Designing a minibinder against an HTH cro/C1-type domain-containing protein

A valine at the very end of the target's chain marked one edge of the binding site. From there the site spread across two helices, with leucines, isoleucines and valines in the middle and arginines and acidic residues around the rim. The target was an HTH cro/C1-type domain-containing protein from Lentisphaerota, and the sequence used may represent just one domain of it. All structures and changes in binding described here were predicted, and none was measured.

Target sequence: MGKVIDPVLLKAVLELVNSKAGGQSEVARLCGITQKQISNYVSGKTRAMNDESWRKLYPFLRKFLPAEYINRLESGADPENRGDAVSRKQLIELVIGDAELDDAAKLRVIGIINRV

Starting binder, a 92-residue minibinder: SNMSPEERLEAALEGLAKQIMDLVPVVFGGVDEEDKQEFKLKMIQLLKEINAAMQEPDLEKGQKAYEKIKEKLEKLKEEVREAAEKYRAKNN

The predicted pose of the binder on its target:
């Protein structure tokens, strides 16, 4: 019932946080989890992500994970579960690329996607 | 209810957004590729309209926007249902 936060995954979380100017707060807003949850992952207070948090974080973490790690996840993962995570990311990326929305509006729409 | 009219409208708009997100698995995994792009664009457009309705300071205008978005979403849900049925029939 959840994704264990091994050292490889922890490194990816740290890299994701460091890649955003707003740090943990910005990552939380983009992914639709609380900043407290991210803080708990980083500190080790939470040893596994619940399934919802994992699904929301994985699309953003993927580029920071080694190819072999991704291979294990995607070749052995539940197809329905993996497909949903990719689908949410694709929708969010369409919002990010929308020519009519300013940056604040993009974040508000992404926020809506992530809290529902 | 203990909610203001503005809070009720926001909750109702979030309810529509949830219905849009419930379409995601079907649109991305249960329809033909040729239909996916149009459905994705319609979902994004409705989410943009929901956001605009949430930002509308005039409650009556926001409520009218809600009703229009709801109507469009019901049409989209029917279109997605039909495309999904076609997809399942073809992939039996």
């Amino acid at each position: 019932m959840g994704k264990v936060i091994d050292p490889v995954l922890l490194k990816a979380v740290l890299e994701l946080v460091n890649s955003k100017a707003g740090g943990q707060s910005e990552v939380a807003r983009l992914c639709g989890i609380t900043q407290k949850q991210i803080s708990n992952y980083v500190s080790g207070k939470t040893r596994a992500m619940n399934d919802e948090s994992w699904r929301k974080l994985y699309p953003f973490l993927r580029k920071f994970l080694p190819a072999e790690y991704i291979n294990r996840l995607e070749s052995g993962a539940d197809p329905e579960n993996r497909g949903d995570a990719v689908s949410r990311k694709q929708l969010i990326e369409l919002v990010i690329g929308d020519a009519e929305l300013d940056d604040a509006a993009k974040l508000r729409v992404i926020g809506i996607i992530n809290r529902v | 209810s203990n909610m203001s009219p503005e809070e009720r409208l926001e909750a109702a708009l979030e309810g529509l957004a949830k219905q849009i997100m419930d379409l995601v698995p079907v649109v991305f995994g249960g329809v033909d590729e040729e239909d996916k792009q149009e459905f994705k664009l319609k979902m994004i457009q409705l989410l943009k309209e929901i956001n605009a309705a949430m930002q509308e300071p005039d409650l009556e205008k926001g409520q009218k926007a809600y009703e229009k978005i709801k109507e469009k979403l019901e049409k989209l849900k029917e279109e997605v249902r039909e495309a999904a049925e076609k997809y399942r029939a073809k992939n039996n």

The binder faced the site with two helices. On helix 1, E14 formed a salt bridge with the target's R115, while A17, M21, V24 and F28 covered a stretch running from the target's terminal V116 to its S87 and Q90. On helix 2, K40, I44 and L47 met the target's L91, L94 and I113, and K48 paired with the target's D98 and E100. Further along, the binder's N51, M54 and Q55 lay against the target's R108, V109 and I112. At each step, a script made one or two substitutions in the incumbent, the best design so far, and the variant was compared with that incumbent.

Step 1. K18M, on helix 1, was expected to reduce affinity. The binder's lysine had only grazed the target's V116, whereas methionine packed against it. A closer nonpolar contact would ordinarily seem helpful, so the contacts did not explain the result. The starting design remained the incumbent.

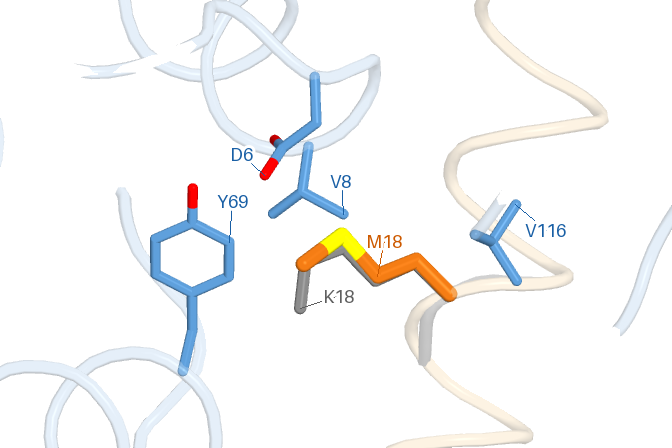
K18M near the target's V116, D6, V8 and Y69, with the old side chain in gray, the new one in orange and target residues in blue. Dashes in these pictures mark polar contacts in a single prediction; a bond that most other predictions lack is treated as absent in the text.

Step 2. With F28Y, also on helix 1, the binder was predicted to bind more weakly. Both rings rested on the target's S87 and Q90. Tyrosine adds a hydroxyl, which is costly to take out of water unless it finds a partner, but the unchanged contacts offered no clear cause. F28 was retained.

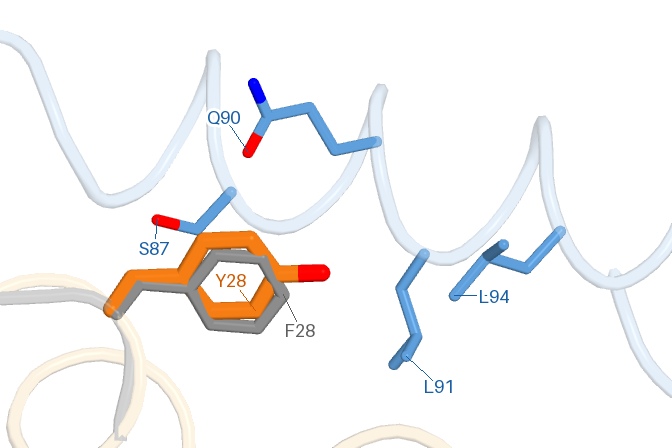
F28Y beside the target's S87, Q90, L91 and L94.

Step 3. E14L, on helix 1, increased predicted affinity. The glutamate's salt bridge to the target's R115 gave way to leucine packing against both R115 and V116. Meanwhile the binder's E10, one turn earlier, took over the salt bridge, and its K18 settled onto the target's V116. Arginine has a hydrocarbon stem as well as a charged tip, and the gain plausibly came from covering nonpolar surface while a neighbor satisfied the charge. This variant became the incumbent.

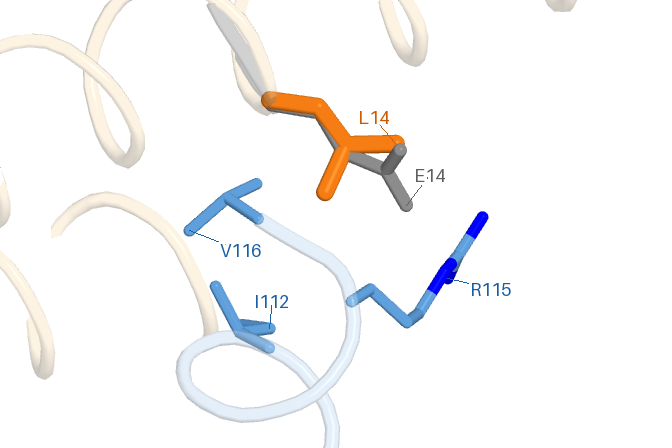
E14L with the target's I112, R115 and V116.

Step 4. M3L left predicted affinity essentially unchanged. The position lay in the loop at the start of the binder, where neither methionine nor leucine touched the target consistently. The substitution was not kept.

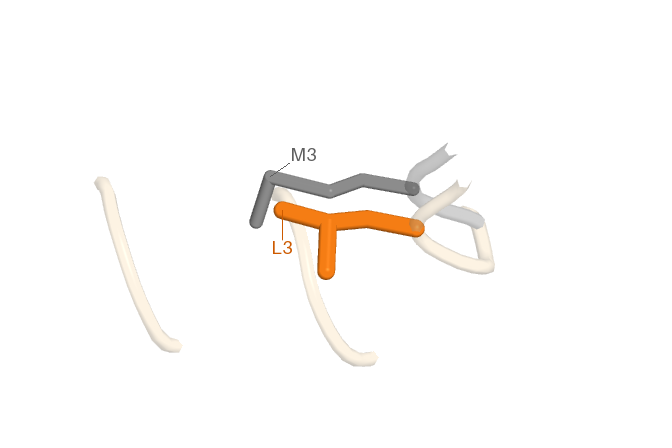
M3L, with no target residue near enough to be drawn.

Step 5. V24D, on helix 1, gave neither a better nor a poorer predicted binder. Valine had packed on the target's S87. Aspartate kept that contact, hydrogen-bonded to the serine and reached the target's L91, while the binder's I44 picked up the target's V95. However, the new carboxylate sat close to the like charge of the target's D84, and repulsion may have offset the gains. The incumbent kept V24.

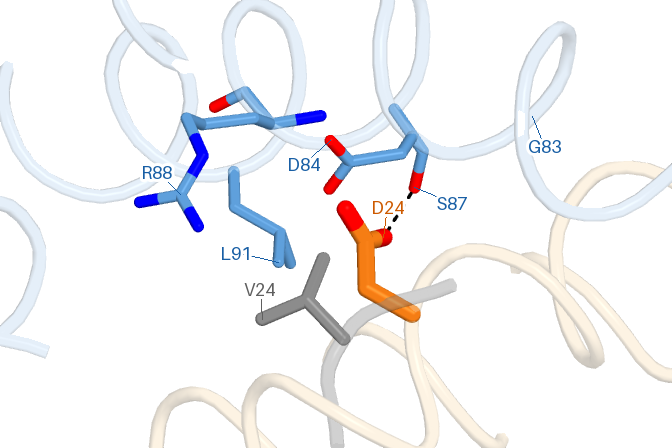
V24D among the target's G83, D84, S87, R88 and L91.

Step 6. N92D was expected to have little effect on affinity. This was the binder's last residue, in a loop that made no lasting contact with the target in either form, so the added charge had no steady partner. The incumbent stood.

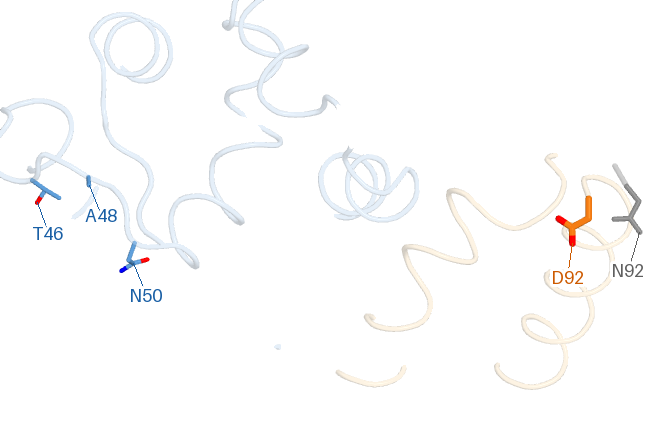
N92D with the target's T46, A48 and N50.

Step 7. E10W on helix 1 and N51F on helix 2, made together, sharply decreased predicted affinity. The binder's E10 had held the salt bridge to the target's R115, and its N51 had hydrogen-bonded to the target's R108 and packed on V109. The variant could not be placed on the target with confidence, so no new contacts could be trusted. Replacing the polar partners of these arginines with bulky rings may have disrupted the fit, but neither substitution was tested alone. Both were discarded.

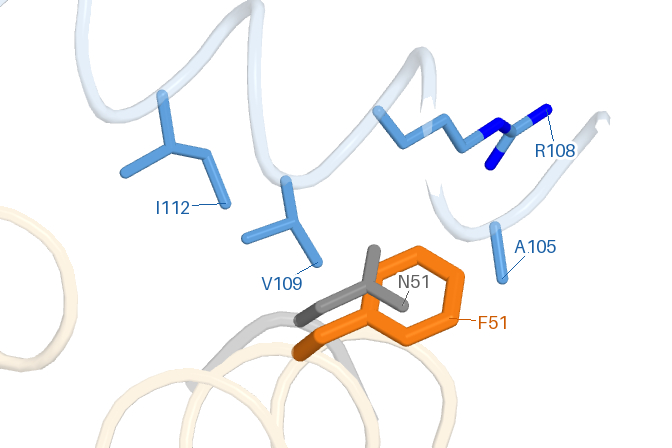
N51F with the target's A105, R108, V109 and I112.

Step 8. F28Y, now in the design carrying L14, was predicted to bind about as tightly as the incumbent. Here phenylalanine had touched the target's S87, Q90 and L91, while tyrosine touched only S87 and Q90. The contacts did not explain why a substitution that was unfavorable in step 2 was now neutral. F28 stayed.

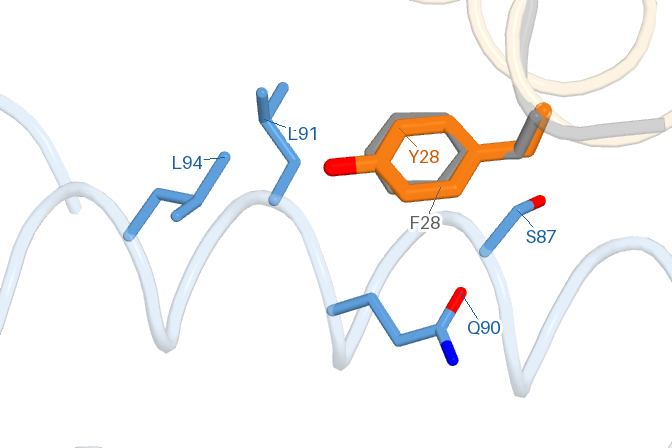
F28Y in the L14 design, beside the target's S87, Q90, L91 and L94.

Step 9. Predicted affinity held level with N92T. Like asparagine and aspartate before it, threonine at the binder's tail formed no persistent contact with the target. It was not carried forward.

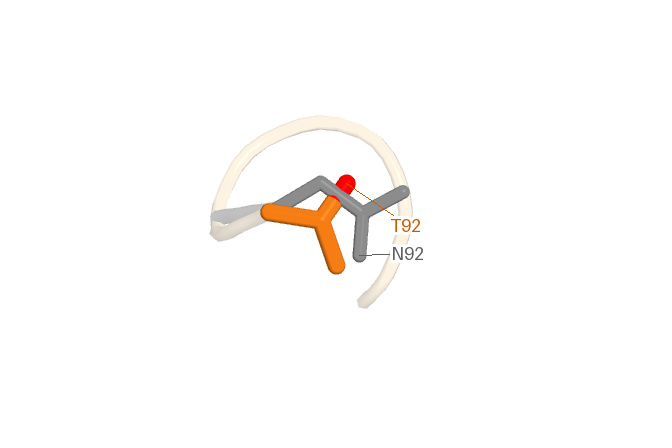
N92T, with no target residue within drawing range.

Step 10. The pair L14A and P25A, both on helix 1, made a much poorer predicted binder. Leucine had packed on the target's R115 and V116, but alanine only brushed V116. Proline had rested on the target's D84, and its replacement scarcely reached the target's S87. The binder's L47 gained a contact with the target's L91, which evidently did not compensate. Lost packing was the likely cause, in keeping with step 3, although the cost could not be divided between the positions. The incumbent kept L14 and P25.

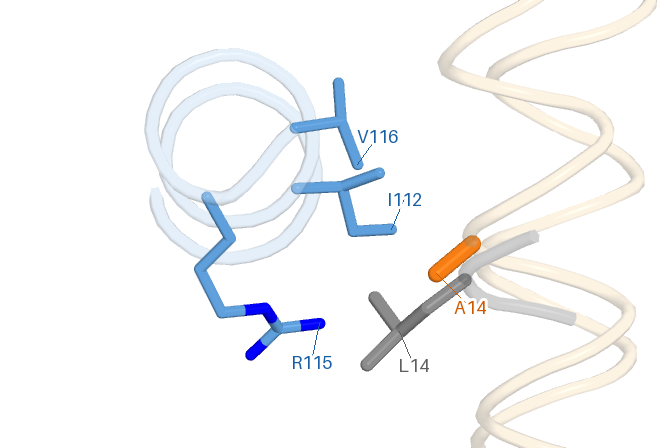
L14A with the target's I112, R115 and V116.

Step 11. I44V and K48G, together on helix 2, were expected to enhance affinity. Isoleucine had packed on the target's L91 and L94, whereas valine met L94, V95 and D98. Lysine had lain against the target's D98 and L101 and formed salt bridges with D98 and E100; glycine gave these up and barely reached L101 and V109.

The binder also shifted on the target. Its V24 and L47 gained contact with the target's L91, and its F28 moved from the target's S87 to L94. Its A17 left the target's V116, and its M21 left I113. Smaller side chains may have let the helices seat better on the nonpolar center, and salt bridges exposed to water often contribute little. Neither substitution could be credited alone, and both entered the incumbent.

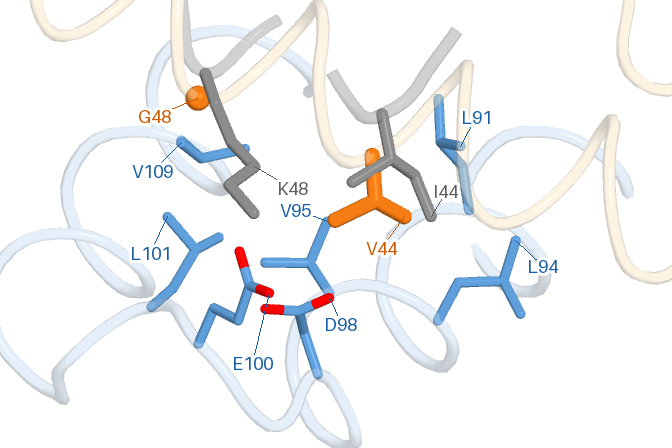
I44V and K48G facing the target's L91, L94, V95, D98, E100, L101 and V109.

Step 12. With K40F, on helix 2, the design was predicted to bind far more weakly. Lysine had packed on the target's L94, and phenylalanine spread across Q90, L91 and L94. The binder's V24 lost the target's L91, its F28 traded the target's Q90 for V86, and its L14 lost V116. The binder's A17 and M21 regained the target's V116 and I113, respectively. The ring may have crowded surface already served by V24 and F28, so that a broader local contact came with a poorer overall fit. K40 was retained.

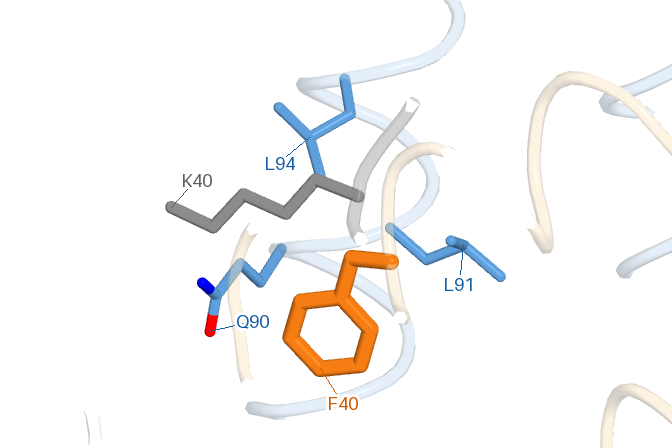
K40F against the target's Q90, L91 and L94.

Step 13. M21F, on helix 1, produced a better predicted binder. Methionine had packed on the target's R88, L91 and V116. Phenylalanine kept R88 and V116, gave up L91 and added D84 and S87, while the binder's L14 slipped off the target's V116. A broad, rigid, nonpolar ring probably suited the surface between the arginine and the terminal valine better than a flexible chain did. F21 joined the incumbent.

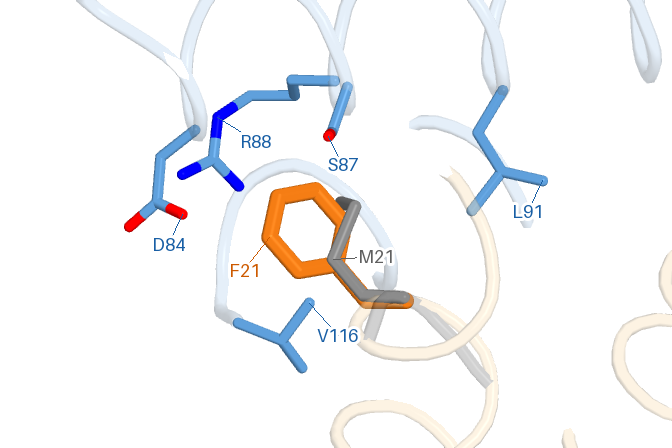
M21F among the target's D84, S87, R88, L91 and V116.

Step 14. Predicted affinity decreased with F21H. Histidine touched the same target residues as phenylalanine, D84, S87, R88 and V116, and reached L91 as well. The difference therefore seemed to lie in chemistry: the smaller, polar ring would pay more to leave water, and no hydrogen bond appeared in return. The incumbent kept F21.

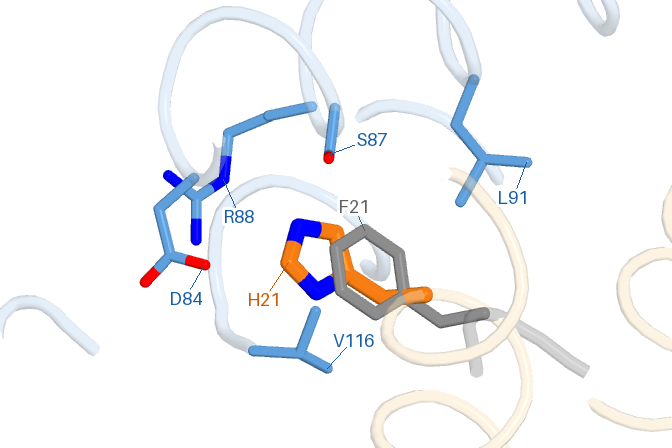
F21H among the target's D84, S87, R88, L91 and V116.

Step 15. K36Y, on helix 2, was expected to leave affinity much as it was. Lysine had made no steady contact, and tyrosine merely skimmed the target's L94. The binder shifted, its V44 exchanging the target's V95 for L101 and its V24 losing the target's Q90. These changes apparently balanced out, and the substitution was dropped.

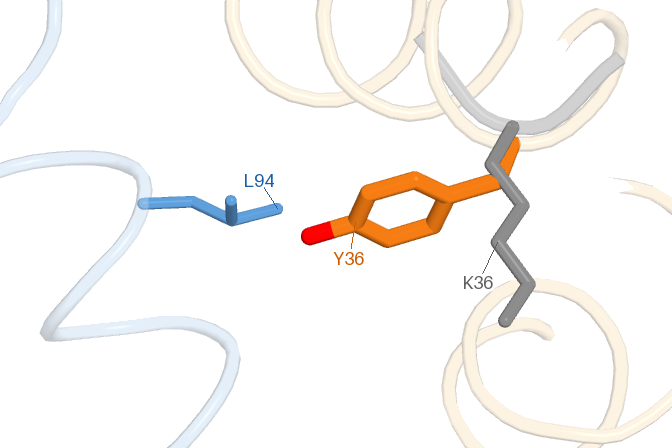
K36Y near the target's L94.

Step 16. F28Y, in the design carrying L14, F21, V44 and G48, made no appreciable difference to predicted affinity. Phenylalanine had packed on the target's Q90 and L94. Tyrosine stayed on Q90 and hydrogen-bonded to its backbone, but lost L94, and the binder's V24 lost its own contact with the target's Q90. The new bond may only have repaid the lost packing. F28 was kept.

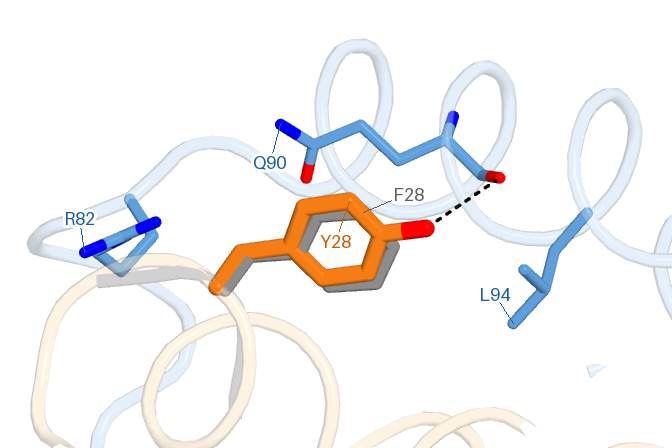
F28Y with the target's R82, Q90 and L94.

The best design overall was the incumbent from step 13, carrying E14L, M21F, I44V and K48G. It was predicted to bind far more tightly than the starting design, and its interface was modelled with confidence.

Final binder: SNMSPEERLEAALLGLAKQIFDLVPVVFGGVDEEDKQEFKLKMVQLLGEINAAMQEPDLEKGQKAYEKIKEKLEKLKEEVREAAEKYRAKNN

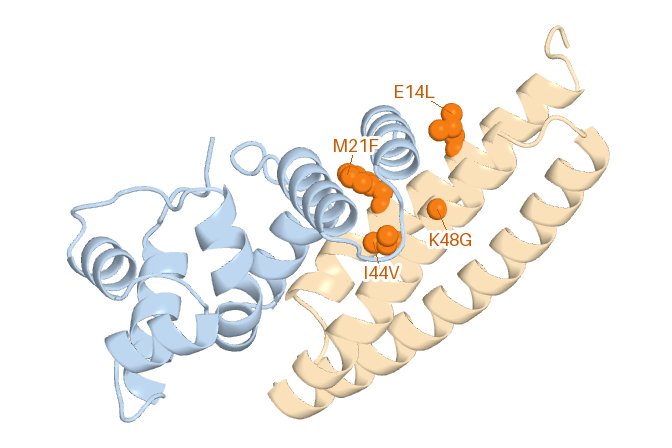
The whole final complex, with the target in pale blue, the binder in pale orange and the side chains that differ from the start as orange spheres.

On helix 1, the predictions favored leucine at position 14 against the target's R115, with the binder's E10 supplying the salt bridge and its K18 resting on the target's V116. At position 21 they favored phenylalanine over methionine or histidine, spanning the target's D84, S87, R88 and V116. The binder's V24 and F28 covered the target's S87, Q90, L91 and L94 between them, and neither aspartate at 24 nor tyrosine at 28 brought a predicted gain.

On helix 2, the predictions favored the small pair V44 and G48 near the target's L94, V95 and D98, even at the price of salt bridges, and lysine over phenylalanine at position 40. The binder's L47 packed on the target's L91, V109 and I113, its N51 on R108 and V109, and its M54 on I112, while its Q55 hydrogen-bonded to the target's R108. None of those four was varied alone, so their roles rested mainly on the modelled structure.

The choices to avoid, by these predictions, were methionine at binder position 18, histidine at 21, phenylalanine at 40, alanines at 14 and 25 together, and bulky rings at 10 and 51 together. The substitutions at 3, 36 and 92, which had little or no contact with the target, gained nothing. Overall, the predictions favored well-fitted nonpolar side chains across the site, with polar partners kept for the target's R115 and R108.